# Reading the interface between an antibody Fv and a plant proteinase inhibitor

The surface this Fv covers is a helical face of a flowering-plant proteinase inhibitor, along with the loop leading into it and a second loop near the C-terminus. It mixes small hydrophobic side chains with charged and polar ones.

Target: MALINCAGKASWPELLGVQGEVAEATVERENTGVGAVIVLEGSIVDAQFRCDRVRIWVDESGIVTRVPQIG

Starting Fv: VH: EVQLVESGGGLVKPGGSLKLSCAASGFTFSDYNMSWVRQTPEKRLEWVAMIRKDGSRQYYPDSVKGRFTISRDNAKNTLYLQMSSLRSEDTAMYYCARLTKDATLDYWGQGTLVTVSA VL: DIQMTQSPASQSASLGESVTITCLASQTINDYLAWYQQKPGKSPQLLIYAADNLADGVPSRFSGSGSGTKFSFKISSLQAEDFVSYYCQQYKKFPFTFGGGTKLEIK

Predicted structure:
């Protein structure tokens, strides 16, 4: 099954080390077709790929620990 | 339009407690992260607390962590700051502020004065 | 914590002149820098976000520049109402921190 590229900006390497709430705001502003979801490192998440979601992985201080990307 | 009105400030002795309120109107309160910022008599601005729009997480600087608690009641459109173990250095004008979609503080209330003095 | 060093603490100038205020961050804040104006007896008001973007309704005589650790705020053609206080603030991460402020006074 072929995967279709999602619309708009898909990855935010510049958000590493940014506060999760600031990253959430930035992602949703720069791609209005996605919803950002804050996820604490260590959480169990499903492996489903979605074009309308960006998971923002944060540490216990709320700091972004992985490059946010659509998925 | 957007209005934020703080109340509950006053004179309190060191070690005392005080609860501030901020009544929000003119916008959908539950859509916005909210913050408290204080301004000292020396005119320095200090961020005091932030709470997520759904109330799920709160953040504090080390200077107030363990002594202050930010909370919100989205049904009443009200933000709160419970302060305890107050110190003279907590004397300040306390502002309620809304975080924008760009994560900046776009609307501030007029402030409520807290004076901590023996 | 990210410390913001704002200079000068006060500045005198005449109507129609230009002034520049600077902020230095103790570590990179990318472009997550805001500038606020505070009139006496009032709360701060947002002027500039993301280092160089004017907030809605802010006159074009205000401008900002910089990235990383060094940021500038400029007022061109000073008007009487501009002789008030100004603050920078980083919002890259908590705790949000502010510069010490600059009071602009008319000569």
């Amino acid at each position: 099954m072929a995967l279709i590229n999602c619309a708009g900006k898909a990855s935010w390497p510049e958000l590493l080390g940014v506060q999760g709430e600031v990253a959430e705001a930035t992602v949703e502003r720069e791609n209005t077709g996605v919803g950002a979801v804050i996820v604490l490192e260590g959480s169990i998440v499903d492996a489903q790929f979605r074009c309308d979601r960006v998971r923002i992985w944060v540490d216990e201080s709320g700091i972004v620990t992985r490059v946010p990307q659509i998925g | 339009e957007v209005q934020l009105v703080e109340s509950g400030g006053g004179l309190v002795k060191p070690g005392g407690s005080l609860k501030l309120s901020c009544a929000a109107s003119g916008f959908t309160f539950s859509d916005y992260n909210m913050s408290w910022v204080r301004q000292t008599p020396e005119k320095r601005l200090e961020w005091v607390a932030m709470i997520r729009k759904d109330g799920s997480r709160q953040y504090y600087p080390d200077s107030v962590k363990g002594r202050f608690t930010i909370s919100r009641d989205n049904a009443k459109n009200t933000l709160y700051l419970q302060m305890s173990s107050l110190r003279s250095e907590d004397t300040a004008m306390y502002y309620c502020a809304r975080l924008t979609k760009d994560a900046t503080l776009d609307y501030w209330g007029q402030g409520t004065l807290v004076t901590v003095s023996a | 914590d990210i410390q913001m060093t704002q200079s000068p603490a006060s500045q005198s100038a005449s109507l129609g002149e230009s002034v520049t205020i600077t902020c230095l961050a103790s570590q990179t804040i990318n472009d997550y820098l805001a500038w606020y104006q505070q009139k006496p007896g009032k709360s701060p008001q947002l002027l500039i976000y993301a280092a160089d973007n004017l907030a809605d309704g802010v006159p074009s005589r205000f401008s900002g520049s910089g990235s990383g650790t060094k940021f500038s705020f400029k007022i061109s053609s000073l008007q009487a109402e501009d002789f008030v206080s100004y603050y920078c603030q980083q919002y890259k991460k908590f705790p949000f921190t502010f510069g010490g402020g600059t009071k602009l006074e008319i000569k």

The structures and binding changes below all come from computation, with nothing measured. Numbering runs sequentially along each chain. Binder residues are labelled heavy-chain or light-chain, and each mutant is built on the incumbent, the best design so far.

## Mutant 1

In comparison to the starting design, the binder carrying light-chain K92W and K93E shows a large predicted loss of affinity. In CDR-L3, K92 lies against target V18 and hydrogen-bonds backbone to backbone with Q19, while K93 rests on target I63. The mutant has no reliable pose, so blaming tryptophan's bulk or the reversed charge would be guesswork.

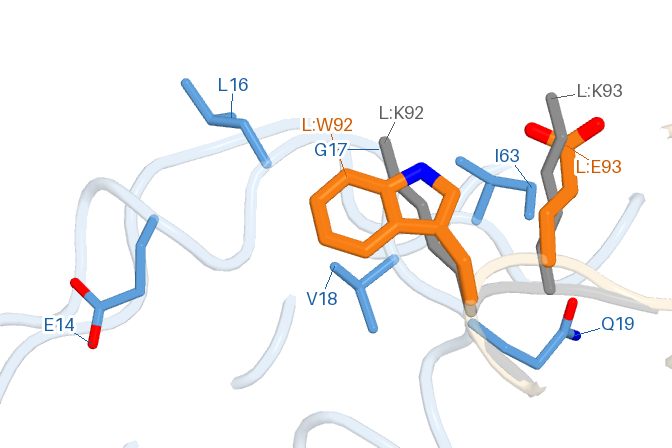
Light-chain K92W and K93E laid onto the earlier pose near target V18, Q19 and I63, with old side chains gray, new ones orange and target residues blue. In every panel, a dashed line is a polar contact in that particular model; a bond that most other predictions lack is treated as absent in the text.

## Mutant 2

So here's the deal with heavy-chain N33H plus A103M: it is predicted to bind better, and becomes the incumbent. In CDR-H1, histidine settles against target E21, which asparagine only grazed. In CDR-H3, methionine spans target E21 and V22, where alanine reached only V22. Light-chain F96 gains target Q19 and V22, and light-chain N30 bonds to the target E14 backbone. The longer side chains probably fill spare room.

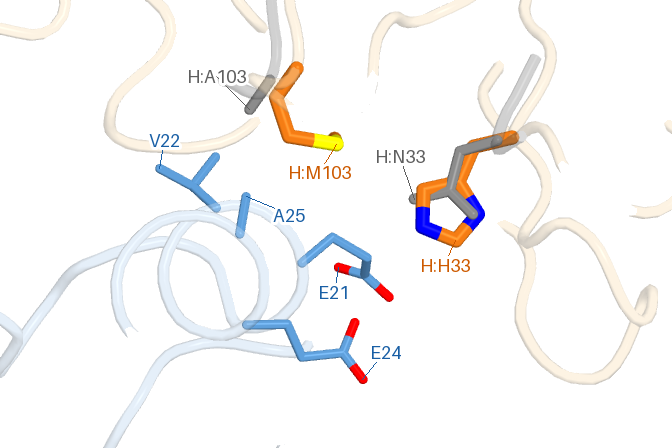
Heavy-chain N33H and A103M beside target E21 and V22.

## Mutant 3

Here light-chain F94L and F96L are examined. Predicted binding is diminished, so neither is kept. L94 touches target Q19 but loses the backbone hydrogen bond to it, and L96 largely gives up the ring's contacts with Q19 and V22. Light-chain Y91 gains a bond to Q19, but light-chain N30 and Y32 lose contacts, suggesting that the smaller side chains unsettle the neighbouring loop.

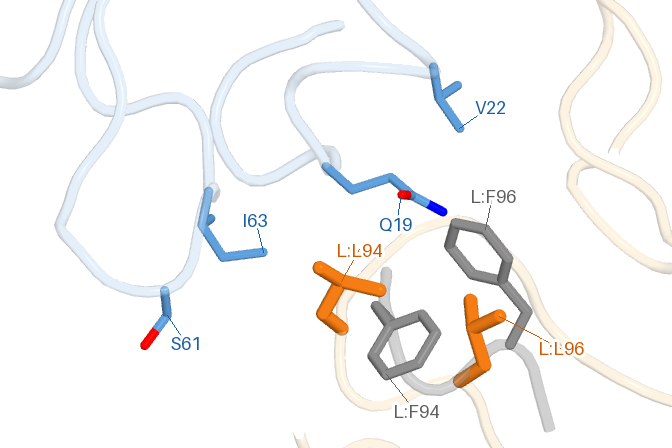
Light-chain F94L and F96L near target Q19 and V22.

## Mutant 4

Taken alone, the heavy-chain R57Y and Y59M mutant is expected to bind far less tightly than the incumbent, which stays. In CDR-H2, position 57 still bonds to the target E60 backbone. M59, however, touches only target Q19, giving up tyrosine's hydrogen bond to E21 and its packing against E21, S61 and G62. Heavy-chain R52 also loses its salt bridge to target E24. The missing tyrosine is a plausible cause.

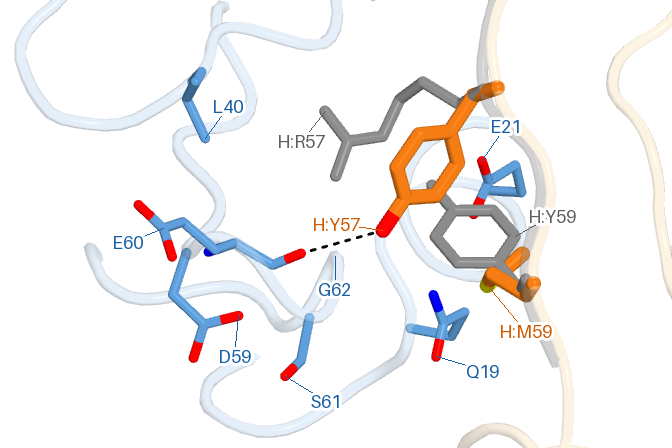
Heavy-chain R57Y and Y59M among target Q19, E21, E60, S61 and G62.

## Mutant 5

With heavy-chain R52K and light-chain Y32F, the binder is predicted to bind more avidly, and both replacements carry forward. Lysine keeps the salt bridge to target E21 but drops the one to E24. In CDR-L1, phenylalanine gives up a hydrogen bond to target T26 and adds L15 to its contacts with V18 and V22. A plain ring may suit that greasy patch, though the two replacements cannot be separated.

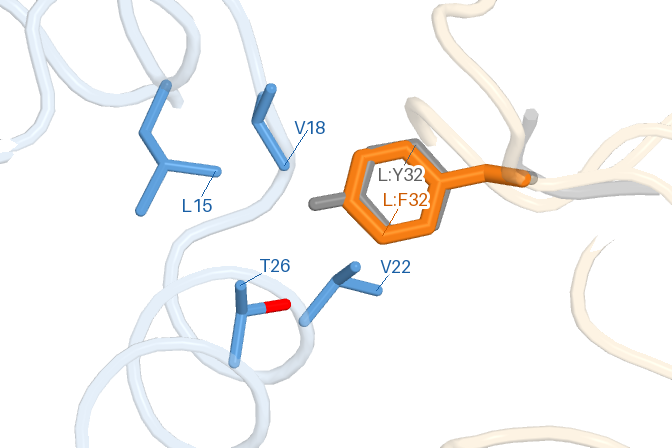
Light-chain Y32F against target L15, V18, V22 and T26.

## Mutant 6

It would seem that heavy-chain Y59Q and light-chain F94Y leave predicted affinity lower, so the incumbent stands. Glutamine lets go of target E21 and merely brushes S61, and heavy-chain K52 loses its E21 salt bridge too. Y94 keeps the backbone bond to target Q19 and adds packing, which points suspicion toward the lost grip on E21.

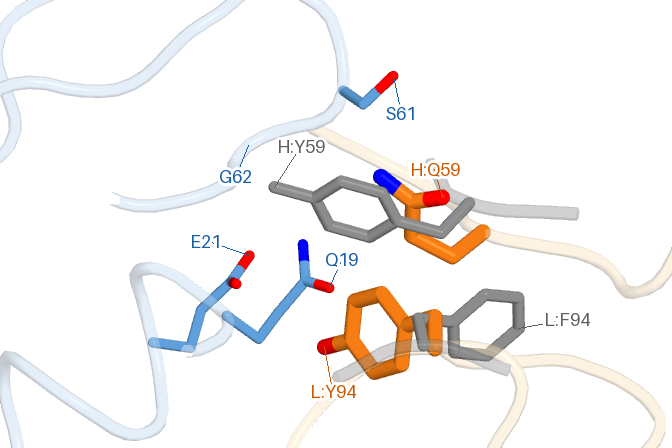
Heavy-chain Y59Q and light-chain F94Y near target Q19, E21 and S61.

## Mutant 7

Compared with the incumbent, the binder carrying light-chain F32W and K92Q shows a large drop in computed affinity and is set aside. Tryptophan covers the same target L15, V18 and V22, while glutamine preserves the V18 contact and the backbone bond to Q19. The contacts don't explain this loss.

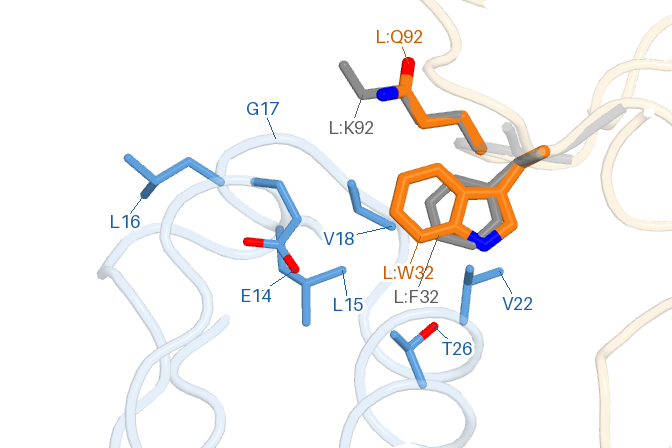
Light-chain F32W and K92Q beside target L15, V18 and V22.

## Mutant 8

So here's the deal with light-chain Y91T plus K92S: it binds worse in the model and is dropped. Position 91 only skims target V22 either way. Serine keeps the backbone bond to target Q19 but no longer covers V18, presumably because it is too short. New contacts from heavy-chain M50 and light-chain F96 evidently don't compensate.

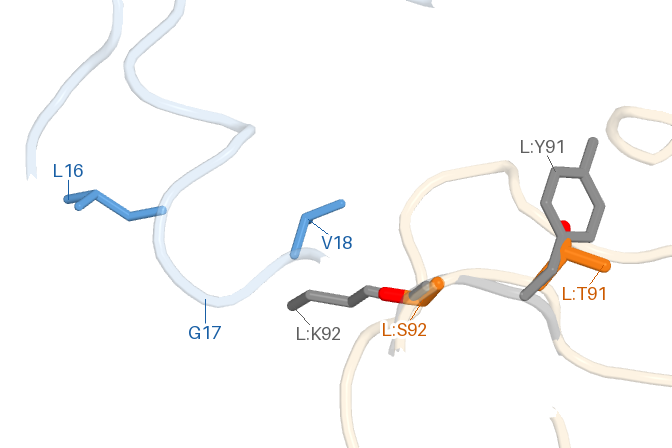
Light-chain Y91T and K92S near target L16, G17 and V18.

## Mutant 9

Here light-chain F32I and F94K are examined. Predicted binding is greatly diminished, and the incumbent stays. Isoleucine holds target V18 and V22 but misses L15. K94 hydrogen-bonds to target Q19 and forms a salt bridge with E21, yet heavy-chain K52 and Y59 stop packing against that glutamate. The new lysine may compete with its existing partners.

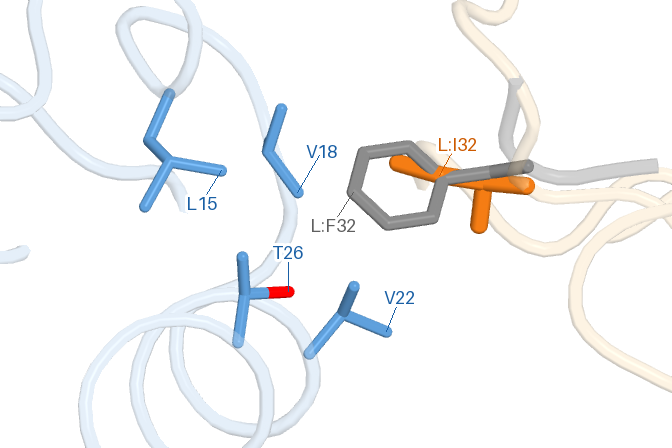
Light-chain F32I facing target L15, V18, V22 and T26.

## Mutant 10

The mutant with heavy-chain M103G and light-chain F32Y is expected to bind far less tightly than the incumbent and goes no further. Glycine abandons target E21 and V22, making only glancing contact with A25. Tyrosine regains the bond to target T26 and loses L15. Removing methionine probably leaves a gap and a more flexible CDR-H3.

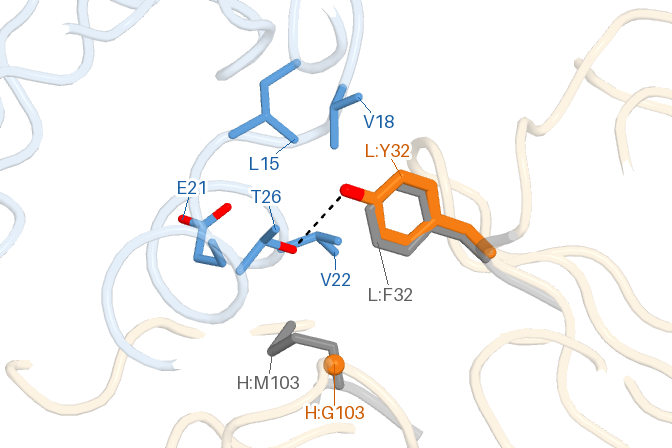
Heavy-chain M103G and light-chain F32Y around target L15, E21, V22 and T26.

## Mutant 11

With heavy-chain D102Y and light-chain F32Y, the binder is modelled to bind less avidly, so neither is kept. Y102 leans against target R29 but cannot supply aspartate's salt bridge. Y32 again trades target L15 for T26. This loss is smaller than in mutant 10, which shares F32Y, suggesting that M103G costs more than D102Y.

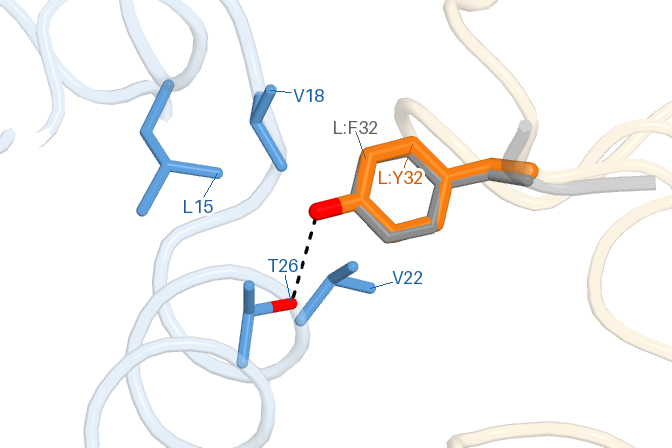
Light-chain F32Y beside target L15, V18, V22 and T26.

## Mutant 12

It would seem that light-chain Y91R and K93Q leave predicted affinity much lower, and the incumbent holds. Q93 keeps target I63 and adds a bond to the G17 backbone. Arginine, replacing a tyrosine that hardly met target V22, puts positive charge close to target R29. Repulsion is a likely contributor.

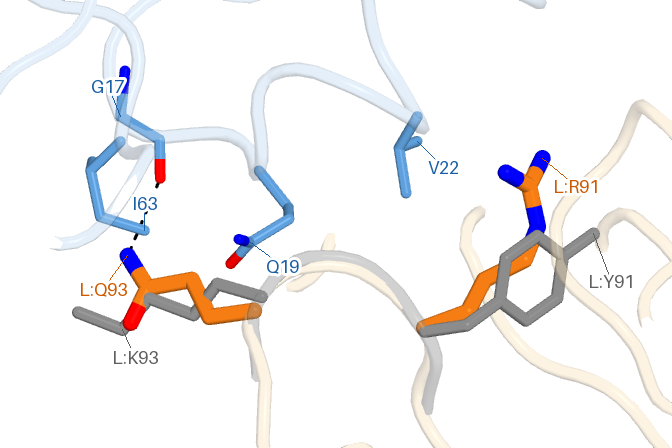
Light-chain Y91R and K93Q near target G17, V22 and I63.

## Mutant 13

Relative to the incumbent, the binder carrying heavy-chain K101V and light-chain F94H shows a predicted loss of affinity and is discarded. Position 101 stays at the fringe of target A25. Histidine retains the backbone bond to target Q19 and adds packing there. Nothing in these contacts accounts for the decline.

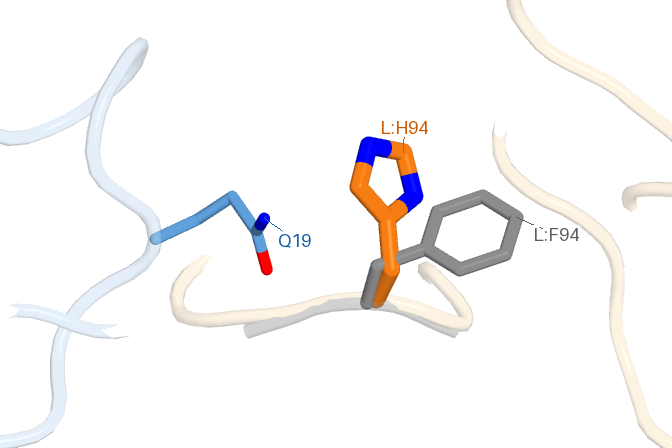
Light-chain F94H next to target Q19.

## Mutant 14

So here's the deal with heavy-chain K52N plus Y59H: it is computed to bind worse, leaving the incumbent in place. Histidine reproduces tyrosine's hydrogen bond and packing with target E21, but the short, neutral asparagine makes no lasting contact. Heavy-chain R57 also loses target E60, and light-chain F32 loses L15. The missing E21 salt bridge plausibly matters.

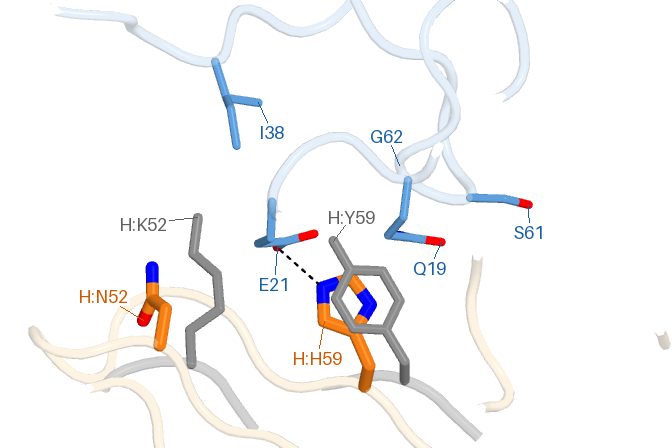
Heavy-chain K52N and Y59H near target E21, S61 and G62.

## Mutant 15

Here heavy-chain Y59Q and light-chain F96S are examined. Predicted binding is sharply diminished, so both are dropped. They remove the rings that met target E21 and Q19, respectively, and no dependable pose emerges. Y59Q also appears in the milder mutant 6, hinting that F96 matters, although that mutant also carries F94Y.

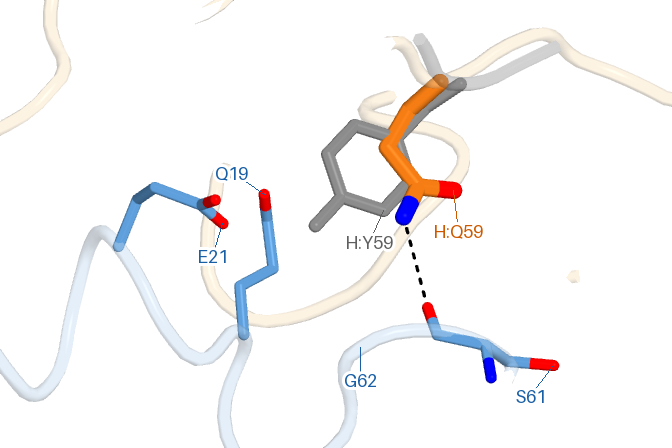
Heavy-chain Y59Q with target Q19, E21, S61 and G62.

## Mutant 16

The heavy-chain Y59D and M103Q mutant is expected to bind far less tightly than the incumbent, which remains. The Fv adopts a different pose, with D59 making no stable contact and Q103 just skirting target V37 through L40. In the original pose, aspartate would presumably repel target E21, and glutamine would be a polar partner for V22.

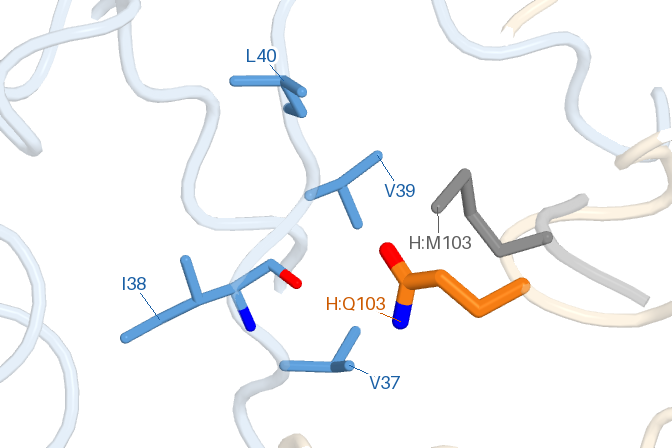
Heavy-chain M103Q near target V37, I38, V39 and L40, with the old binder laid onto the new pose.

## Mutant 17

With light-chain K92L and F94N, the binder is predicted to bind about as before, so the incumbent is retained. Leucine keeps the target V18 contact and the Q19 backbone bond. Asparagine keeps its own backbone bond and adds hydrogen bonds to target Q19 and the S61 backbone. Apparently, neither the charge at 92 nor the ring at 94 is indispensable.

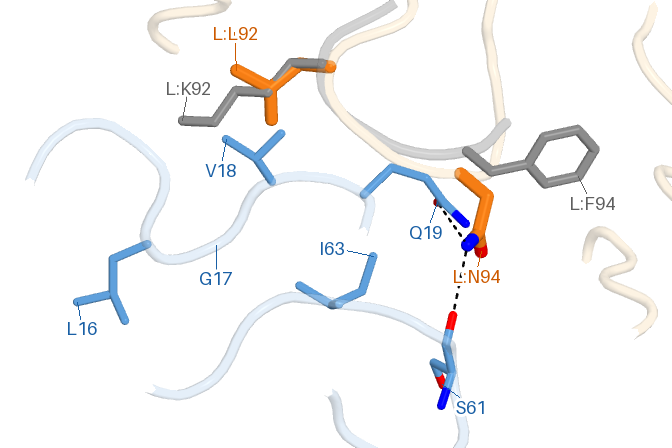
Light-chain K92L and F94N near target V18, Q19 and S61.

## Mutant 18

It would seem that heavy-chain T100S and T104V leave predicted affinity higher, and this mutant becomes the incumbent. Neither position holds a steady target contact before or after, so the contacts offer no explanation. An effect on the shape of CDR-H3 is conceivable.

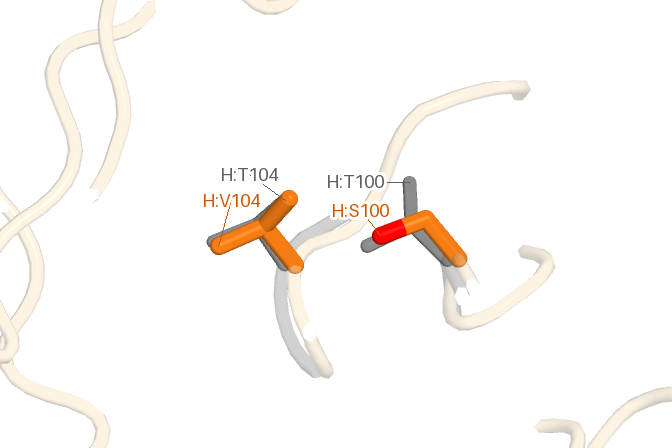
Heavy-chain T100S and T104V, with no target residue close enough to draw.

## What this target wants

Mutant 18 is the overall best, with a confidently modelled interface and far better predicted binding than the start. It carries heavy-chain N33H, R52K, T100S, A103M and T104V, plus light-chain Y32F.

Final Fv: VH: EVQLVESGGGLVKPGGSLKLSCAASGFTFSDYHMSWVRQTPEKRLEWVAMIKKDGSRQYYPDSVKGRFTISRDNAKNTLYLQMSSLRSEDTAMYYCARLSKDMVLDYWGQGTLVTVSA VL: DIQMTQSPASQSASLGESVTITCLASQTINDFLAWYQQKPGKSPQLLIYAADNLADGVPSRFSGSGSGTKFSFKISSLQAEDFVSYYCQQYKKFPFTFGGGTKLEIK

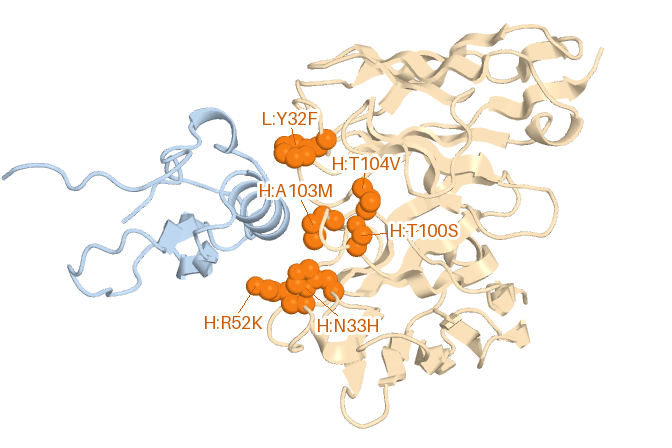
The final complex, with the target pale blue, the binder pale orange and side chains that differ from the start as orange spheres.

Every mutant pairs two replacements, so single-position preferences are inferences. Around target E21, the predictions favor a positive side chain at heavy-chain 52, tyrosine at heavy-chain 59 and a long hydrophobic residue at heavy-chain 103 that also covers V22. For target L15, V18 and V22, they favor phenylalanine at light-chain 32.

At target Q19, they favor backbone hydrogen bonds from light-chain 92 and 94, with an aromatic ring at light-chain 96. Lysine or leucine at light-chain 92 can cover target V18. At the edges, the favored design keeps heavy-chain D102 paired with target R29, heavy-chain R57 and light-chain N30 bonded to the backbones of target E60 and E14, and light-chain K93 against target I63.

The predictions disfavor like charges near target E21 or R29, shrinking heavy-chain 103 or light-chain 96, and adding polar contacts at the expense of existing packing.